Q: What is the target, and how does the starting design sit on it?

A: The target is a protein of the glyoxalase/bleomycin resistance protein/dioxygenase superfamily from Actinomycetes, and the design is a 78-residue minibinder. All structures here are computed models, and the outcomes are predictions drawn from them rather than measurements.

Q: Here is the target sequence: MSGLEVLGVCHLGLAVPDIAEFRRSWGPLLGVGDWFEADITQPAGAVTLFGEPTGEATSRVAFGRFGDTALELVEPRTGETRTSRWLAAHGPGIHHVCVWVPSVPDALAALPPGAQVSYAPTSLCTATPPGPGDFWAYVEVAGARVPWCVELMDVRAVDTVRARFGDHLRYPS

And here is the starting binder: SDVEADIAALEELLEDVRRSMEAVKEEMEEVAEEKASSSSDDDEDNAYLNDILNLLEAIYEFLEAIERQIQEAIEKLQ

Predicted complex (target, then binder):
């Protein structure tokens, strides 16, 4: 089952209620001072949550290098996302680990029994061809010992991702 | 003091990371048990379980790096 080949770990994702507060308090303690922030808007129907298209949702994200690793902070703001649902259920903390794979569509087709797509662009869950931003998906196993998500990122988008996020993420060699 | 509060905060994050590492390790043990109990005649079944183990190992090693860096941050405050 070569569709689940891991090419490297990109980042640790944390669900947080307030990026600015996290950066002010935790950033200096962890030695992370250079953050790339962005607002993310997912239009209605653009993504699925456990297989169901969602309404419009907005979040803010921040990426920062933590030594030889990388952190993502996700602050959900409006609407429902996997992160907003997770934060409501568990409070702030580790939400996902992101890994690079050769192909997200191939990895999704090769998921083990019991694993499911919890949050992804709608195109990856239908016969519609993926668009240029459809290079990621969250997967998880209900009731598993690992309580958080694995995020898959498509290495074929690595140049696009590097152009936007630069040194704030880890890339495969 | 403020330093003691900072150390306590970092120790909470460290415990979250360590809890995640234990969960990954337990999942690796379950997958290894499933692999040991399966028929060895089917390379496809072994490849699937090996892919899962490789994923979990990569995640575990990444979390170990996070753990070391948080521990180093605590040591700098002491």
């Amino acid at each position: 089952m070569s569709g689940l080949e891991v090419l490297g770990v990109c980042h640790l994702g944390l669900a947080v209620p307030d990026i600015a507060e996290f950066r002010r308090s935790w950033g200096p303690l962890l030695g992370v001072g250079d953050w790339f922030e962005a607002d993310i808007t997912q239009p209605a129907g653009a993504v699925t949550l456990f297989g169901e298209p969602t309404g419009e949702a907005t979040s803010r994200v921040a990426f920062g290098r933590f030594g030889d690793t990388a952190l993502e902070l996700v602050e959900p703001r409006t609407g429902e996302t996997r992160t907003s649902r997770w934060l409501a259920a568990h409070g702030p903390g580790i939400h996902h680990v992101c890994v690079w794979v050769p192909s997200v569509p191939d990895a999704l087709a090769a998921l083990p029994p019991g694993a499911q797509v919890s949050y992804a662009p709608t195109s990856l869950c239908t016969a519609t061809p993926p668009g240029p931003g459809d290079f990621w998906a969250y997967v998880e196993v209900a009731g598993a010992r690992v309580p958080w998500c694995v995020e898959l990122m498509d290495v074929r988008a690595v140049d696009t991702v590097r152009a936007r996020f630069g040194d704030h993420l880890r890339y495969p060699s | 003091s403020d330093v003691e509060a900072d150390i306590a905060a970092l120790e909470e994050l460290l415990e979250d990371v360590r809890r995640s590492m234990e969960a990954v390790k337990e999942e690796m043990e379950e997958v290894a048990e499933e692999k040991a109990s399966s028929s060895s005649d089917d390379d496809e079944d072994n490849a699937y379980l090996n892919d899962i183990l490789n994923l979990l190992e990569a995640i575990y090693e990444f979390l170990e790096a996070i753990e070391r860096q948080i521990q180093e941050a605590i040591e700098k405050l002491q």

Which parts meet?

A: The binder lays two helices across a largely hydrophobic surface. On helix 1, D6, A9, L10 and L13 cover the target's helical W26, L29 and L30. Further along, S20, A23 and V24 meet the target loop bearing R145, V146 and W148, while E26 and E30 form salt bridges with R145. Helix 2 runs from Y48, near target P112, across the target's strands with I59, F62 and I66, to Q69 and I70 beside target F66.

Q: The first trial is Q69→K on helix 2. The glutamine rests against target F66 and hydrogen-bonds to the backbone of F66 and D68. What does lysine do?

A: Predicted binding is about the same, so the starting design remains the current lead. Lysine keeps the contact with F66 but drops the hydrogen bonds, which suggests they are not essential.

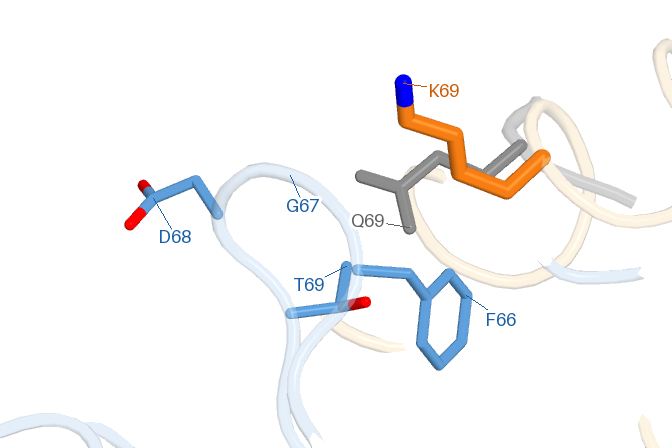
Q69→K beside target F66, G67, D68 and T69, with the old side chain in gray, the new one in orange and target residues in blue. Only one of the repeated predictions is pictured each time, with dashes for its possible hydrogen bonds; the text follows the consensus of the predictions, so the two can differ.

Q: What about V17→L on helix 1, where valine only grazes target I94?

A: That is a predicted loss, and valine stays. Leucine gets no better hold on I94, while binder L13 loses target L30 and binder Q69 loses its hydrogen bonds. The longer side chain may shift how the helices sit without adding useful contact.

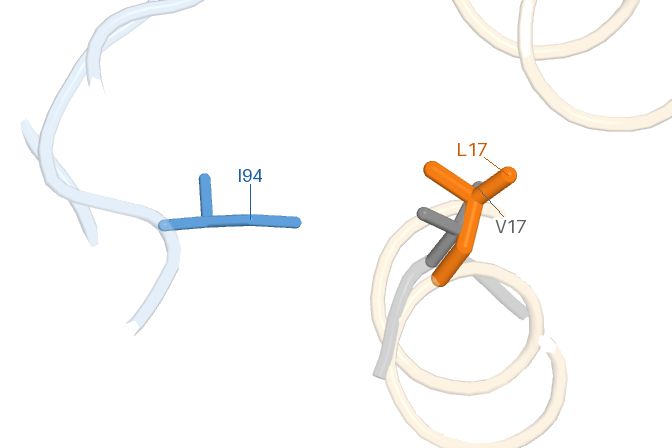
V17→L shown with target I94.

Q: One turn along is S20→H. The serine touches target W148 and hydrogen-bonds to it. How does histidine compare?

A: It outperforms serine in silico and becomes the current lead. Histidine gives up the hydrogen bond but lies against both I94 and W148. Binder D16 and V17 also settle onto I94, with D16 hydrogen-bonding to its backbone. The ring probably fills room that serine leaves empty, enough to outweigh losses that include the salt bridge from binder E30 to target R145.

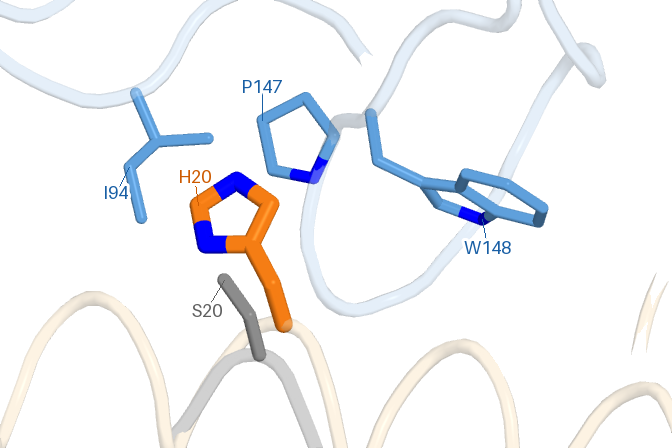
S20→H among target I94, P147 and W148.

Q: With H20 in place, the next mutation is I59→F on helix 2. The isoleucine sits on target V97, V99 and V150. What happens?

A: The predicted loss is large, and the mutation is dropped. The modelled binder no longer has a reliable placement, so there are no new contacts to read. Isoleucine likely fits these strand valines closely, leaving little room for a rigid ring.

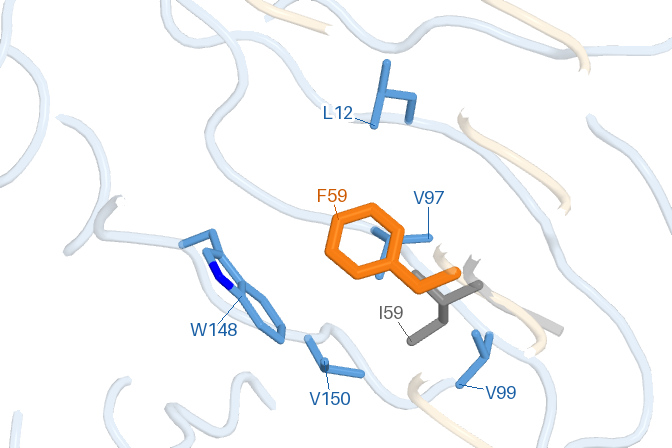
I59→F with target L12, V97, V99, W148 and V150.

Q: And A58→R, next door, where alanine touches target V6?

A: Predicted affinity is lower, so alanine is kept. Arginine still touches V6 and adds a hydrogen bond to its backbone, but nearby contacts disappear, including binder I52 with target L4 and binder I59 with target V99. Accommodating the long, charged side chain may loosen the packing along helix 2.

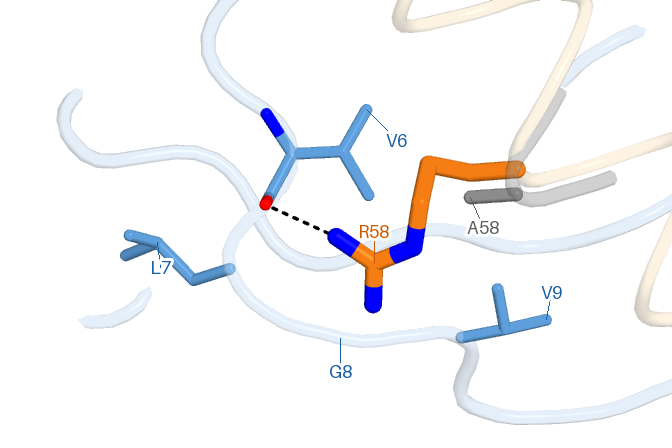
A58→R beside target V6, L7, G8 and V9.

Q: Q69→F replaces the glutamine that touches target F66 and bonds to the backbone there. How does an aromatic ring fare?

A: It underperforms by a wide margin in silico and is set aside. Phenylalanine reaches target L30, F66 and G67, but the backbone hydrogen bonds go, and binder L10 and I70 lose target W26 and F66, respectively. Lysine also gave up those bonds at no apparent cost, so the ring's bulk and rigidity are likelier explanations.

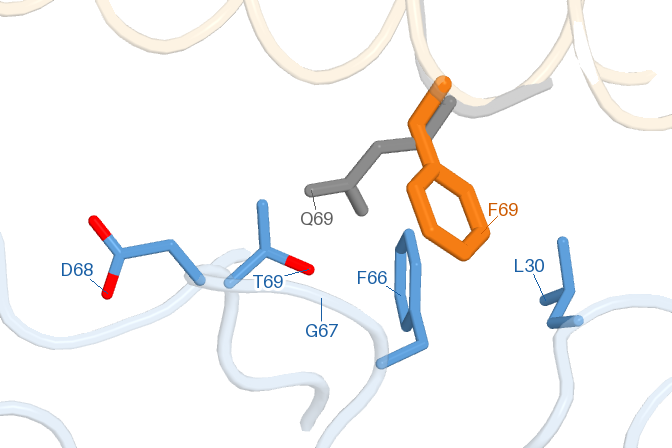
Q69→F near target L30, F66, G67, D68 and T69.

Q: What comes of L56→W, where the helix 2 leucine lies against target W148?

A: Predicted affinity is essentially unchanged, and the current lead stands. Tryptophan keeps W148 and extends to target V141 and A142, and binder E27 gains a salt bridge with target R145. However, binder D16 lets go of target I94 and binder L13 of target L30. There seems to be room for the ring, but the gains and losses may cancel.

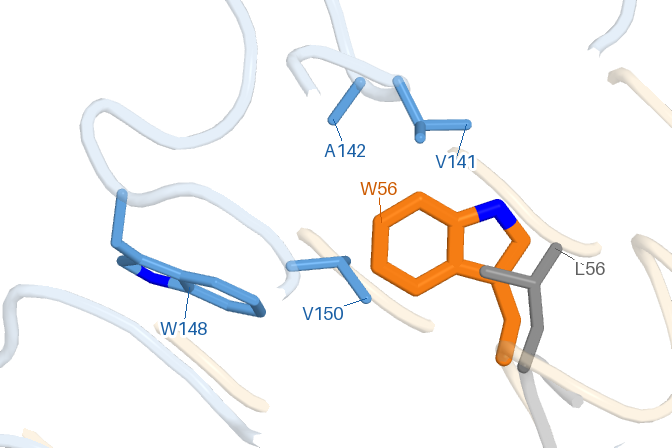
L56→W with target V141, A142, W148 and V150.

Q: Back on helix 1, D16 touches target I94 and hydrogen-bonds to its backbone. What does D16→I give?

A: A large predicted loss, so aspartate stays. Isoleucine makes no lasting contact with the target, and neighboring V17 loses I94 too. Although I94 has a hydrophobic side chain, its backbone is polar, and isoleucine cannot hydrogen-bond to it. Branching close to the helix may make the fit poorer still.

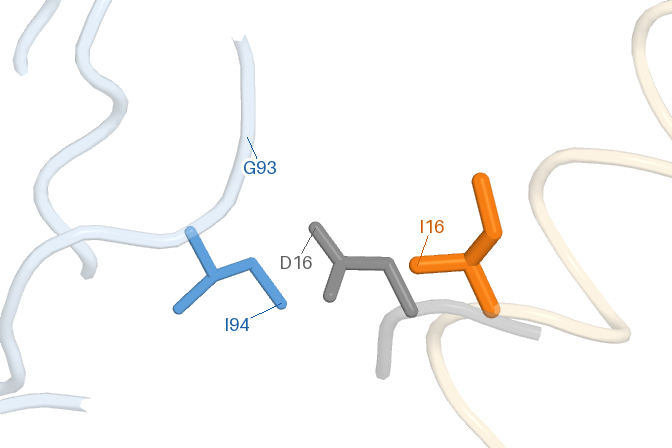
D16→I beside target G93 and I94.

Q: In the current lead, V17 rests on target I94. What is the effect of V17→S?

A: Predicted binding is much weaker, and serine is not kept. It hardly reaches I94, and on the other helix, I59 loses target V99 and F62 loses target R170. Since leucine also fared poorly here, valine's compact hydrophobic shape may matter, perhaps for supporting the helix pair as well as for meeting the target.

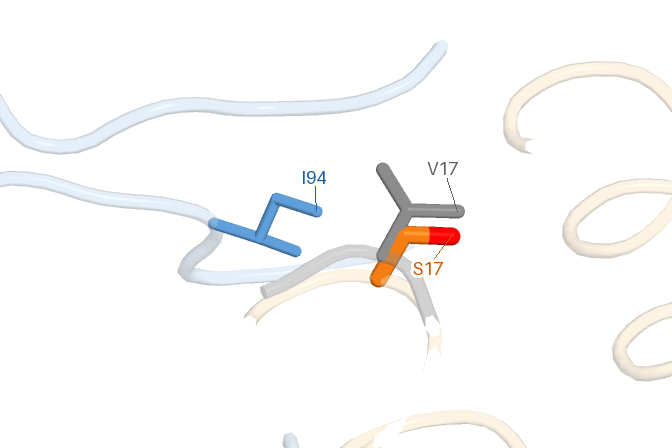
V17→S shown with target I94.

Q: How about Q69→R, again replacing glutamine's contact with target F66 and its backbone hydrogen bonds?

A: Predicted affinity falls, and glutamine remains. Arginine touches target F66 and G67 without those bonds, and binder F62 loses target R170. Charge alone is an unlikely cause, since lysine was tolerated, although in the starting design. Taken with phenylalanine, this suggests that broad, flat end groups fit poorly against this loop.

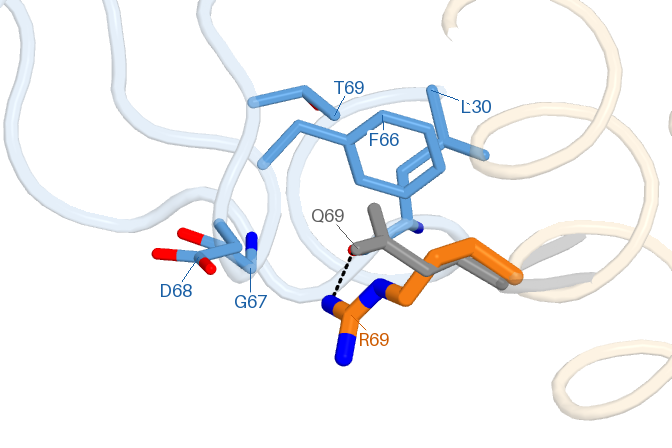
Q69→R near target L30, F66, G67, D68 and T69.

Q: D16→A trims the aspartate that touches target I94 and bonds to its backbone. Where does that land?

A: It underperforms the current lead in silico, though less severely than isoleucine, and is discarded. Alanine only brushes I94, and binder A58 loses target V6. Both replacements give up the packing and the hydrogen bond together, so aspartate's reach and polarity may each contribute.

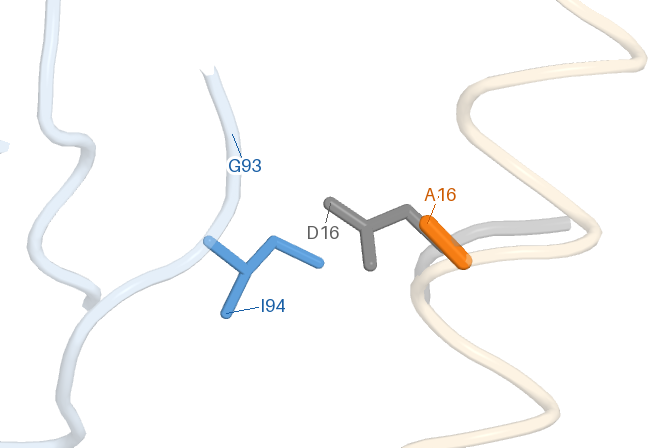
D16→A beside target G93 and I94.

Q: Next is A23→E on helix 1, where alanine lies against target V146 and W148. What is the outcome?

A: Predicted affinity is far lower, so alanine stays. Glutamate touches target P147 instead of those residues and forms no salt bridge with nearby R145. Binder D16 also loses target I94, and binder L13 loses target L30. A longer, charged side chain probably keeps the helix from nestling against this hydrophobic stretch of loop.

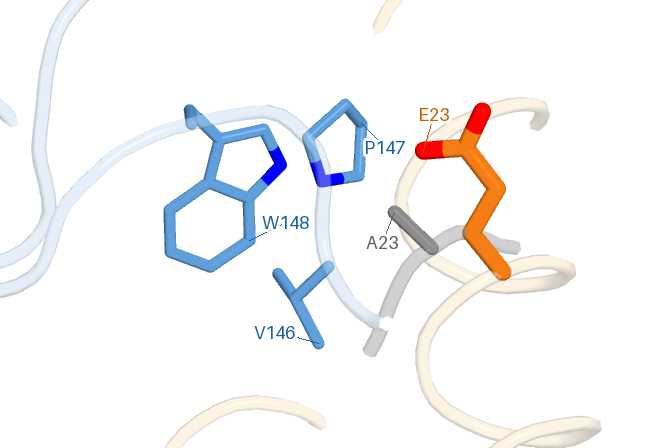
A23→E with target V146, P147 and W148.

Q: F62, on helix 2, is surrounded by target V9, H11, L12, T69, V97 and R170. What does F62→W do?

A: It brings a large predicted loss and is not carried forward. As with I59→F, the model cannot position the binder with confidence. Phenylalanine plausibly fills this site already, and tryptophan's double ring may be too big for it.

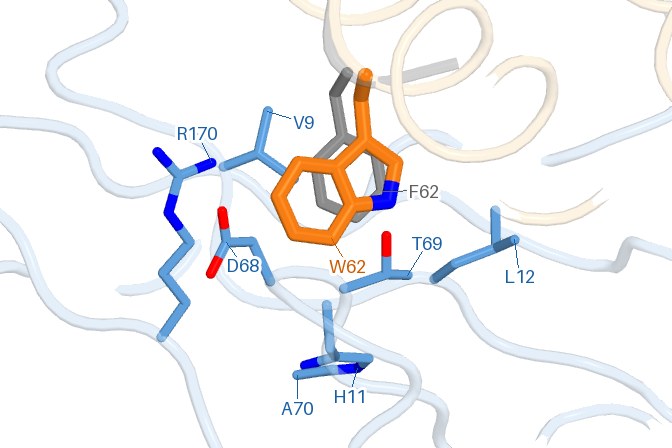
F62→W among target V9, H11, L12, D68, T69, A70 and R170.

Q: What about L13→F on helix 1, where leucine contacts target W26 and L30?

A: Predicted binding is stronger, and this design, with F13 and H20, becomes the current lead. Phenylalanine keeps W26 and L30 and also reaches target L14 and I94, while binder H20 picks up target V146. The ring likely fills a hydrophobic space between the target's helix and strands. The predicted gain comes even though binder D16 loses its hydrogen bond to I94 and V17 loses contact with it, so neither interaction appears indispensable.

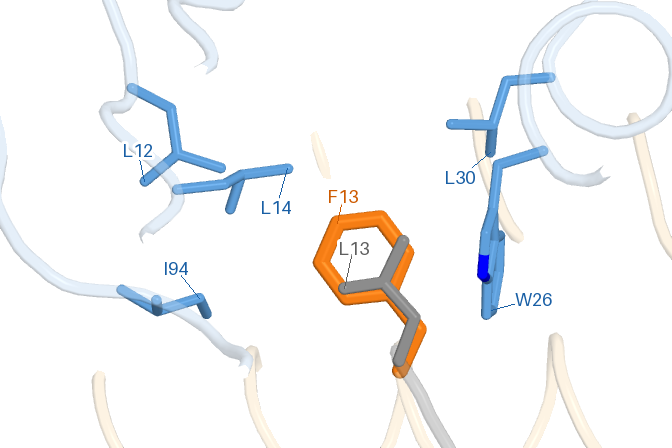
L13→F among target L12, L14, W26, L30 and I94.

Q: On helix 2, Y48 touches target L4, A110 and P112 and hydrogen-bonds to the backbone of A110. How does Y48→R compare?

A: There is no clear change in predicted affinity, so tyrosine is retained. Arginine preserves the contact and hydrogen bond with A110, and trades L4 and P112 for target S2. Binder I52 picks up L4, which may compensate. This end of the interface seems to accept either side chain.

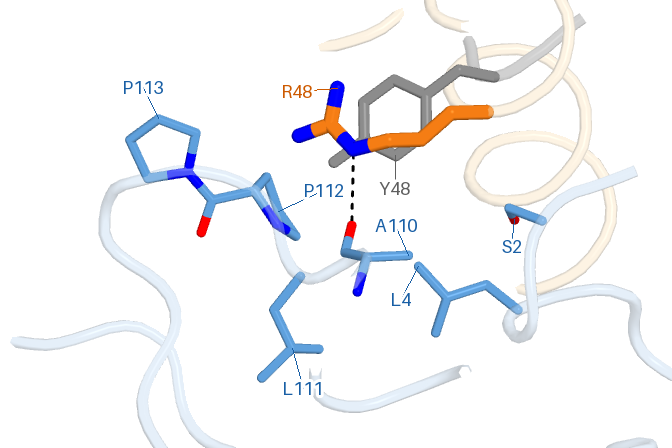
Y48→R near target S2, L4, A110, L111, P112 and P113.

Q: Which design comes out best overall?

A: The one carrying S20→H and L13→F. Its predicted binding is much stronger than the starting design's, and its interface is modelled with confidence. Its sequence is: SDVEADIAALEEFLEDVRRHMEAVKEEMEEVAEEKASSSSDDDEDNAYLNDILNLLEAIYEFLEAIERQIQEAIEKLQ

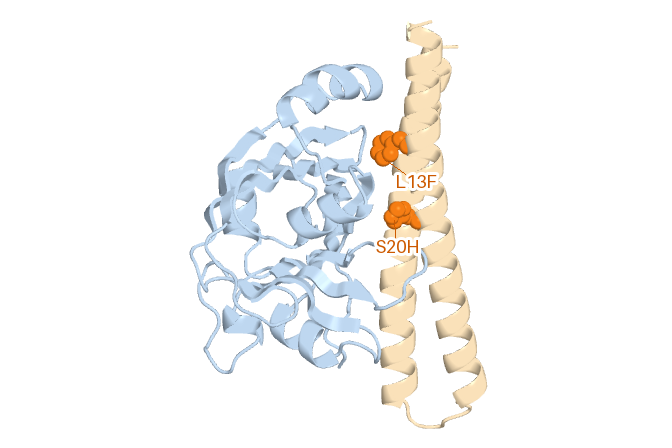
The whole final complex, with the target in pale blue, the binder in pale orange and the side chains that differ from the start as orange spheres.

Q: So what does this target want from a binder?

A: The predictions favor close, mostly hydrophobic packing from both helices. On helix 1, they favor rings at two positions: F13 between target L14, W26, L30 and I94, and H20 across target I94, V146 and W148. Around these, they prefer aspartate at 16, a compact valine at 17 and a small alanine at 23.

On helix 2, they favor keeping I59 on the target's strand valines and F62 against target V9, H11, L12, T69 and V97, with alanine at 58. Binder L55 and I66 extend this hydrophobic face, though neither is varied here. Position 48 tolerates tyrosine or arginine, 56 leucine or tryptophan, and 69 glutamine or lysine.

The predictions argue against larger rings at 59 and 62, glutamate at 23, arginine at 58, and phenylalanine or arginine at 69. They also disfavor isoleucine or alanine at 16 and leucine or serine at 17. Extra contacts or a new hydrogen bond are not enough on their own, and the favored side chains appear to be those that fill available space while leaving both helices well seated.